Mutating a nanobody against a DUF3553 protein

The target is a DUF3553 domain-containing protein from Crateriforma.

Target sequence: MNSHVAPRHFSVGDRLVDPERPKWGTGVVVRDSSAARSPTVGQRLDVEWEHRGLTTVLTATRNLKPLDA

Starting nanobody, numbered sequentially rather than by an antibody scheme: QVQLVESGGGSVQAGGSLRLSCAASGSISSFALMGWYRQAPGKQRELVAAILSNGNTYYADFVKGRFTISRDNAKNTVYLQMNSLKPEDTAVYYCKAEREGWGSDLGYYEYWGQGTQVTVSS

Every structure here is predicted, and every verdict on binding is computed from those models rather than measured.

1. Q: The starting binder has no reliable placement on the target, so its CDR2 residue Tyr58 has no assignable contacts. Is Y58R harmful or helpful to the complex? A: Harmful, by prediction. The variant also lacks a reliable placement, so contacts cannot tell us why.

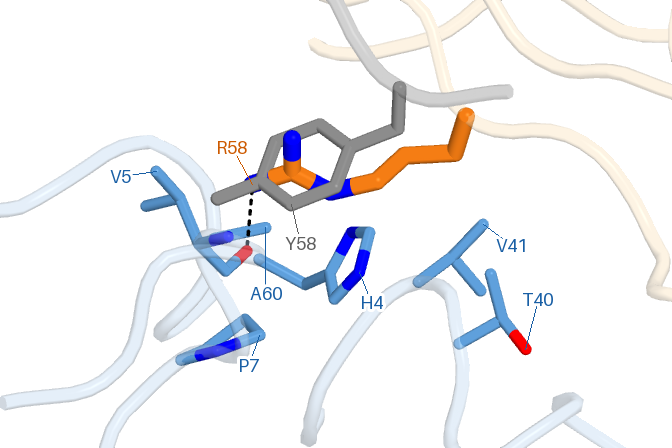
Y58R near target Val5, Pro7 and Thr40, with the old side chain gray, the new one orange and target residues blue. The close-ups each come from a single predicted structure, whose polar contacts are dashed; the text follows the consensus of the predictions, so the two can differ.

2. Q: Binder Gly103 and Glu110, in CDR3, likewise have no established partners. Is G103W with E110Q a gain or a loss? A: Seemingly a loss in predicted binding. The binder's position stays uncertain, and neither mutation can be singled out.

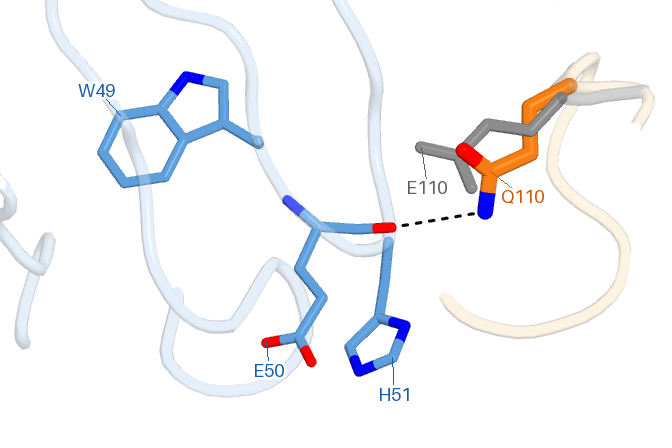
E110Q near target Trp49, Glu50 and His51, with the old binder overlaid on the new pose.

3. Q: Would you expect A32Q, in CDR1 of this still unplaced binder, to help it engage? A: No, predicted engagement seems unaffected. Gln32 only grazes target Leu58 and Thr61, and the starting design remains the incumbent.

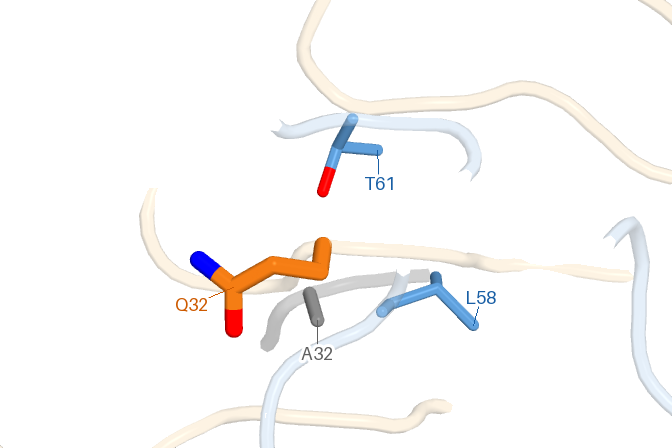
A32Q beside target Leu58 and Thr61.

4. Q: Binder Leu33 in CDR1 and Glu110 in CDR3 have no defined contacts. How would you characterise the impact of L33F with E110I? A: The modelled bound state is destabilised. No trustworthy arrangement emerges to explain it.

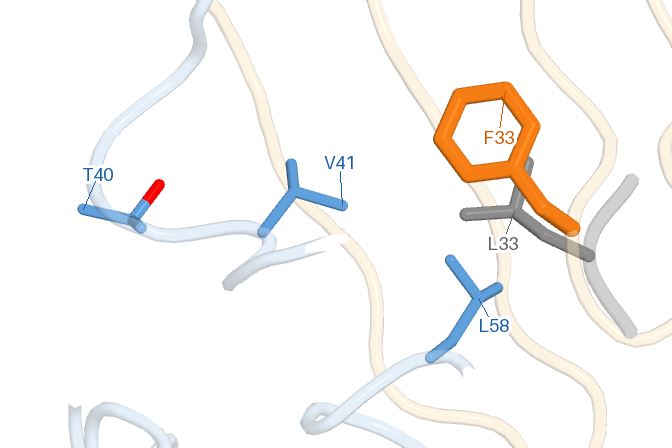
L33F near target Thr40, Val41 and Leu58.

5. Q: Will L52T with Y58R, at two CDR2 positions without established partners, let the binder engage more strongly? A: Yes, more strongly in the prediction, and this becomes the incumbent. Thr52 rests against target Thr61, and Arg58 against target Pro7 and Thr40. Since Y58R alone hurts, the smaller, polar threonine appears to make the difference, though it may need the arginine alongside.

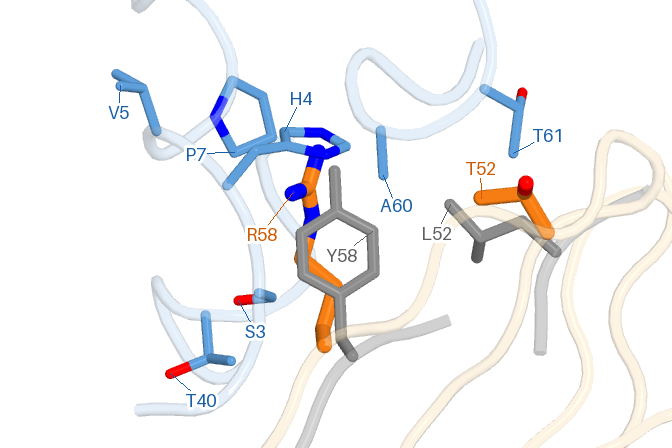
L52T and Y58R with target Pro7, Thr40 and Thr61.

6. Q: Binder Arg58 meets target Pro7 and Thr40, while Asp105 in CDR3 has no consistent partner. Is R58V with D105F harmful or helpful? A: Harmful, the model suggests. The binder loses its defined position, perhaps because valine lacks arginine's reach, although D105F may contribute.

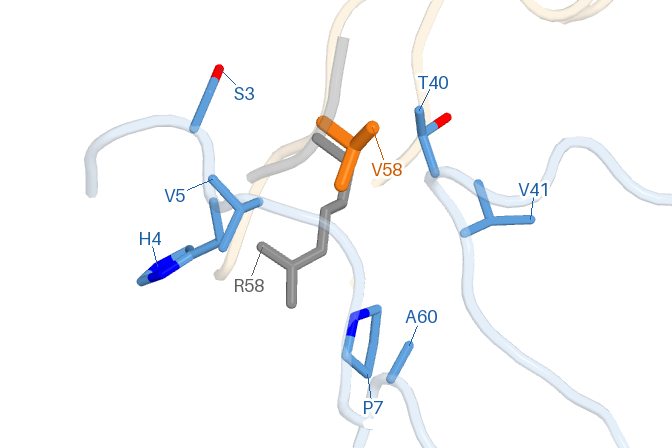
R58V near target Val5, Pro7 and Thr40.

7. Q: Neither Arg99 nor Leu106 in the binder's CDR3 consistently touches the target. In your view, is R99K with L106N a gain or a loss? A: A predicted gain, and both mutations join the incumbent. Lys99 still has no regular partner, but Asn106 lies against target Leu54 and Thr55. A polar side chain may suit this stretch of strand, though the two effects are not separated.

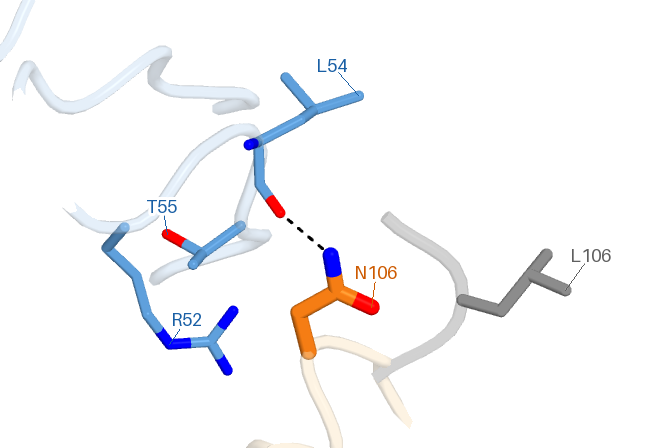
L106N near target Leu54 and Thr55, with the old binder overlaid on the new pose.

8. Q: Binder Arg58 hydrogen-bonds to the target's Val5 backbone and touches its Pro7; Glu98 in CDR3 forms a salt bridge with target Arg37 and touches its Leu58. Would you expect R58E with E98S to help? A: No, it is predicted to hinder engagement greatly. No dependable pose remains, plausibly because glutamate cannot donate arginine's hydrogen bond and serine cannot form the salt bridge.

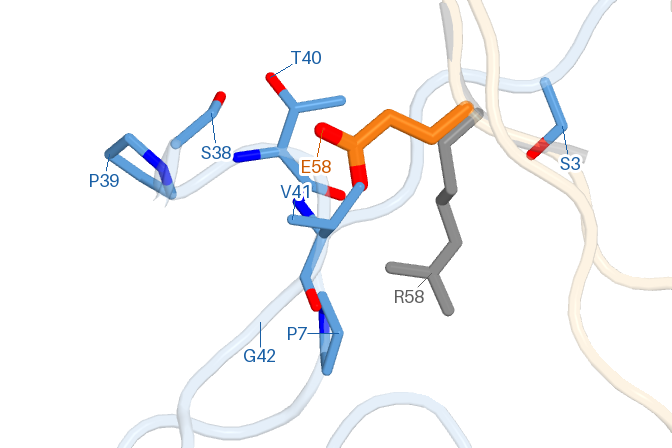
R58E overlaid on the earlier pose, near target Ser3, Pro7 and Thr40.

9. Q: Binder Thr52 contacts target Thr61, and Asn106 contacts target Leu54 and Thr55. What do the reversions T52L and N106L do to the bound state? A: It is greatly destabilised in the model, and placement becomes uncertain. At least one of these small polar residues seems to matter.

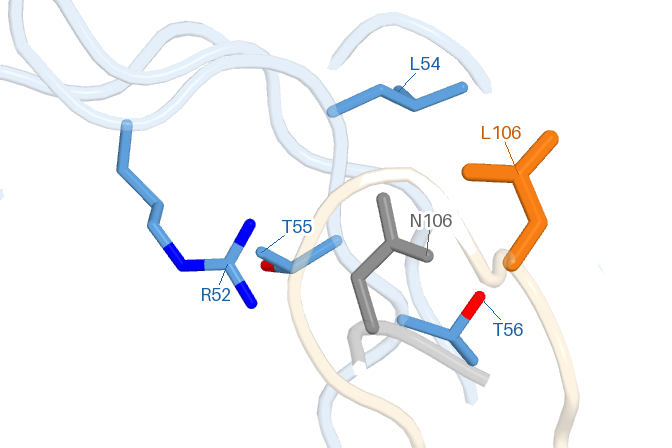
N106L overlaid on the earlier pose, near target Leu54 and Thr55.

10. Q: Binder Glu98 pairs with target Arg37, while Gly107 in CDR3 makes no lasting contact. Will E98Q with G107V strengthen engagement? A: No, predicted engagement is far weaker, with no settled pose. Glutamine removes the charge and branched valine may strain the loop; either could be responsible.

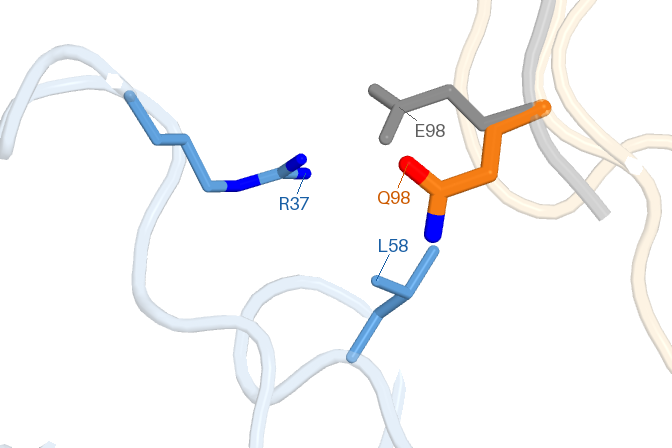
E98Q overlaid on the earlier pose, beside target Arg37 and Leu58.

11. Q: Binder Thr52 touches target Thr61, and Arg58 reaches target Val5 and Pro7. Is reverting both, with T52L and R58Y, harmful or helpful? A: Very harmful, by prediction. The binder no longer docks convincingly, suggesting that the retained CDR3 mutations cannot hold it without help from CDR2.

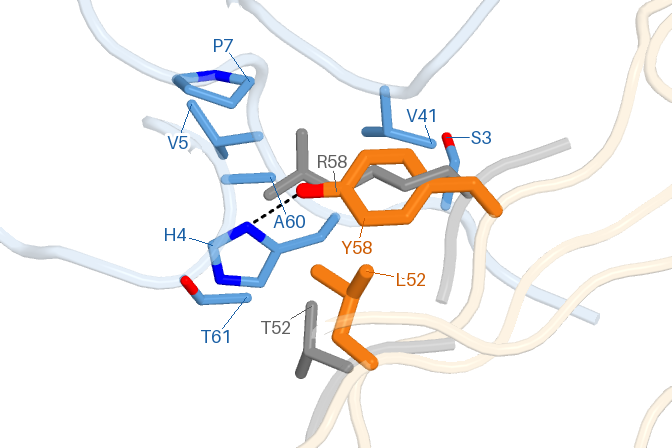
T52L and R58Y near target Val5, Pro7 and Thr61.

12. Q: Binder Gly107 has no regular target partner. Would you call G107P a gain or a loss? A: A large predicted gain, giving a new incumbent. Pro107 has no regular partner either, yet binder Trp102 now lies against target Trp24 and hydrogen-bonds through its backbone to target Arg52. Binder Thr57 also gains a hydrogen bond to target Asn2. Proline restricts backbone rotation, so it probably holds CDR3 in a shape that fits.

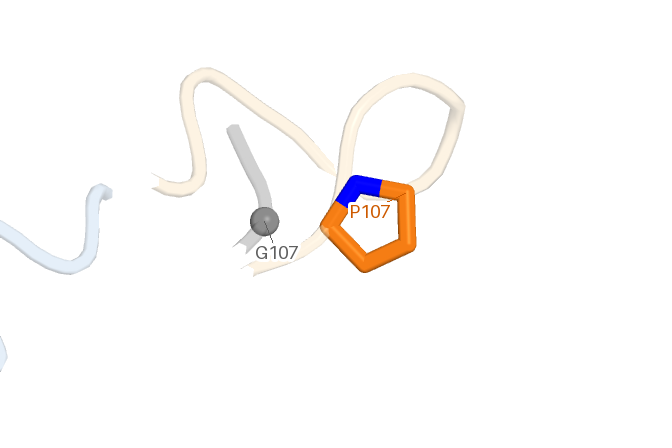
G107P, with no target residue close enough to draw.

13. Q: Binder Asn56 in CDR2 grazes target Met1, and Glu98 meets target Arg37 and Leu58. Would you expect N56F with E98Q to help? A: No, it should greatly hinder modelled engagement. Phe56 finds no stable partner, and Gln98 keeps target Leu58 but loses the salt bridge. Other contacts rearrange, with binder Ala32 losing a hydrogen bond to target Thr61 and binder Glu100 gaining one. The missing charge is a likely cause, though it is not isolated.

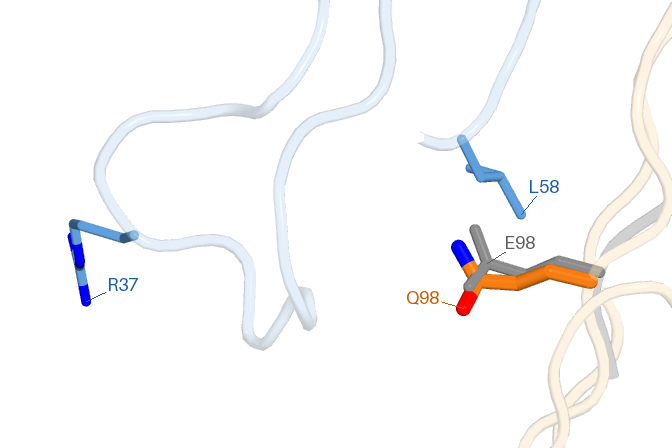
E98Q beside target Arg37 and Leu58.

14. Q: Binder Tyr109 in CDR3 makes no persistent contact. How would you characterise the impact of Y109K? A: The predicted bound state is essentially unaltered, and the incumbent stays. Lys109 makes none either, which probably explains the tolerance.

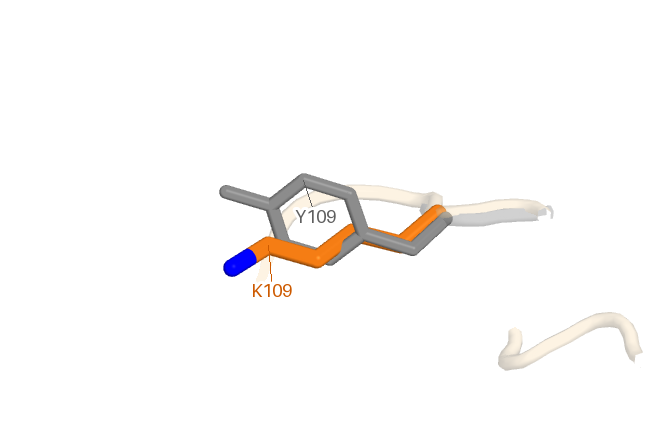
Y109K, with no target residue close enough to draw.

15. Q: Binder Asn56 brushes target Met1, and Glu98 pairs with target Arg37. Will N56Y with E98D let the binder engage more strongly? A: No, far less strongly in the prediction, and without a reliable pose. Aspartate keeps the charge but may fall short of the arginine; the bulky tyrosine could also be at fault.

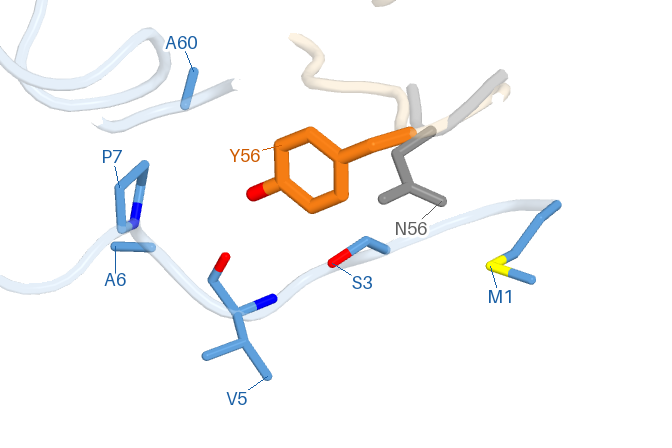
N56Y overlaid on the earlier pose, near target Met1, Ser3 and Ala60.

16. Q: Binder Gly101 in CDR3 shares a backbone-to-backbone hydrogen bond with target Thr56. Is G101D harmful or helpful? A: Very harmful in the model. That bond survives, but binder Tyr108 lets go of target Arg44 and Thr56, and the arginine instead meets binder Glu98, Lys99 and Tyr109. Adding a charged side chain beside the target strand apparently disturbs the neighbouring packing.

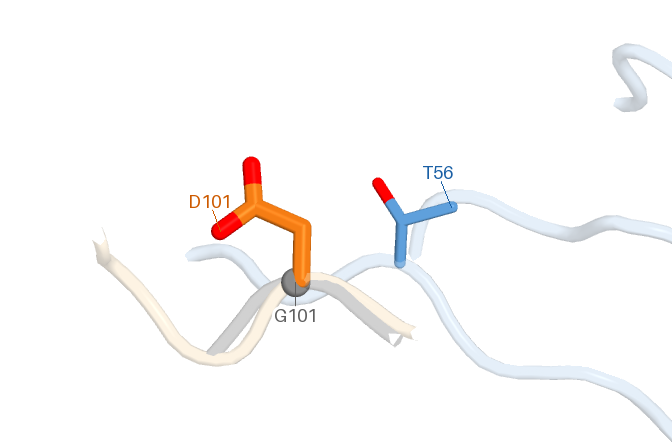
G101D beside target Thr56.

17. Q: Binder Leu33 nestles against target Val41 and Leu58, and Trp102 in CDR3 against target Arg21, Trp24 and Arg62. Is L33E with W102Q a gain or a loss? A: Seemingly a heavy loss in predicted binding, leaving no credible pose. Placing a charge against a hydrophobic patch and removing a broad aromatic surface could each be costly.

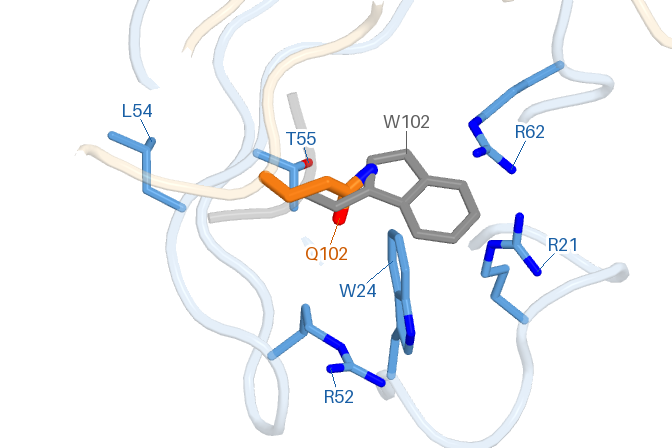
W102Q near target Arg21, Trp24 and Arg62.

18. Q: Binder Leu33 contacts target Val41 and Leu58, while Gly55 in CDR2 skims target Met1. Would you expect L33W with G55W to help? A: No, it is expected to hinder engagement. Trp33 shifts to target Thr40 and Val41, Trp55 finds no lasting partner, and binder Ala32 loses its hydrogen bond to target Thr61. Tryptophan may be too large at 33, though G55W could share the blame.

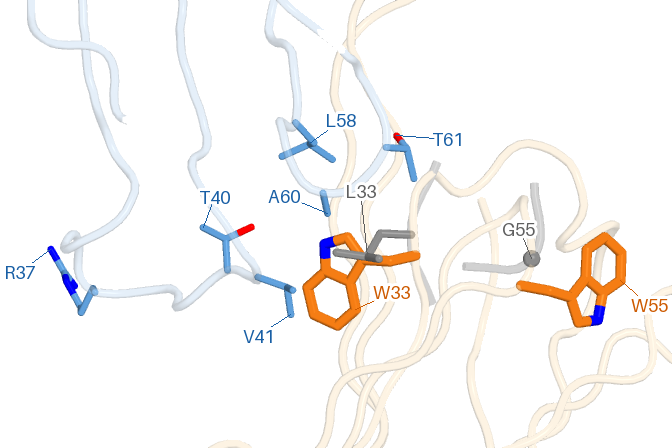
L33W and G55W with target Thr40, Val41, Leu58 and Thr61.

19. Q: Binder Asn56 only just reaches target Met1. What impact does N56R have on the bound state? A: It is about unaltered by prediction, so the incumbent stands. Arg56 brushes target Ala60, and binder Thr57 loses its hydrogen bond to target Asn2, suggesting that this bond contributes little.

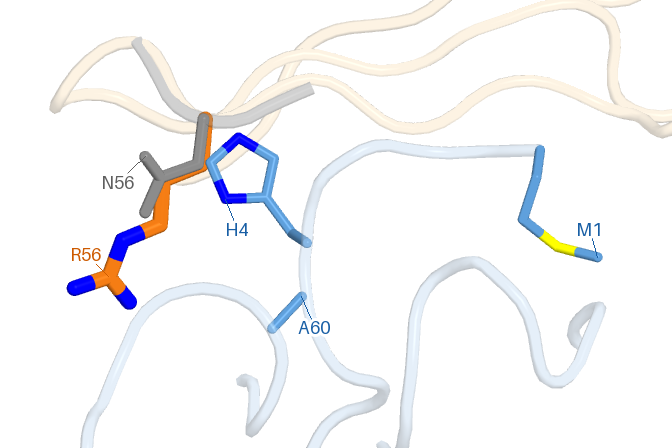
N56R near target Met1, His4 and Ala60.

The best design overall is variant 12, carrying L52T, Y58R, R99K, L106N and G107P. Its interface is confidently modelled, and its predicted binding is far better than that of the start.

Final sequence: QVQLVESGGGSVQAGGSLRLSCAASGSISSFALMGWYRQAPGKQRELVAAITSNGNTRYADFVKGRFTISRDNAKNTVYLQMNSLKPEDTAVYYCKAEKEGWGSDNPYYEYWGQGTQVTVSS

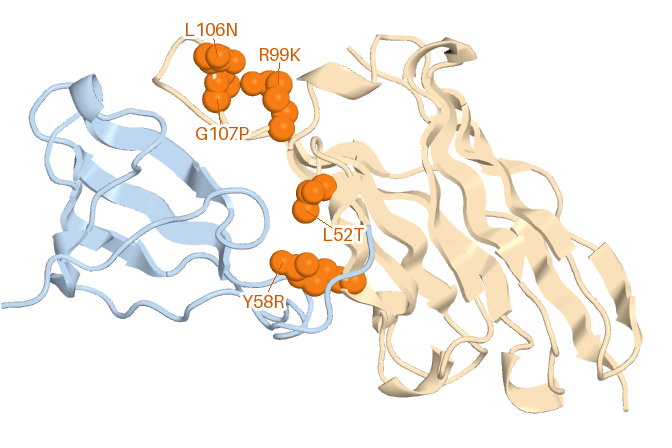
The final complex, with the target pale blue, the binder pale orange and the mutated side chains as orange spheres.

What, then, does this target want? The predictions favor an acidic and aromatic CDR3 facing its arginines. Binder Glu98, Glu100 and Glu110 form salt bridges with target Arg37, Arg62 and Arg44, respectively. Binder Trp102 lies against target Arg21, Trp24 and Arg62, and binder Tyr108 against target Arg44 and Thr56. Loop shape appears to matter too: the models favor glycine at binder position 101 and proline at 107, the clearest gain from a single mutation.

Outside CDR3, they favor the binder's moderately sized hydrophobic Leu33 against target Val41 and Leu58, supported by its framework Leu47 and the Ala32 backbone bond to target Thr61. Binder Thr52 and Arg58 are favored as a pair, with the arginine finally hydrogen-bonding to target Ser3, and binder Lys99 and Asn106 are favored together as well.

The predictions argue against aspartate at binder position 101 and, on evidence from paired mutations only, against neutralising or shortening Glu98, adding charge or bulk at 33, or giving up the ring at 102. Position 109 tolerates lysine and position 56 arginine, with no predicted benefit.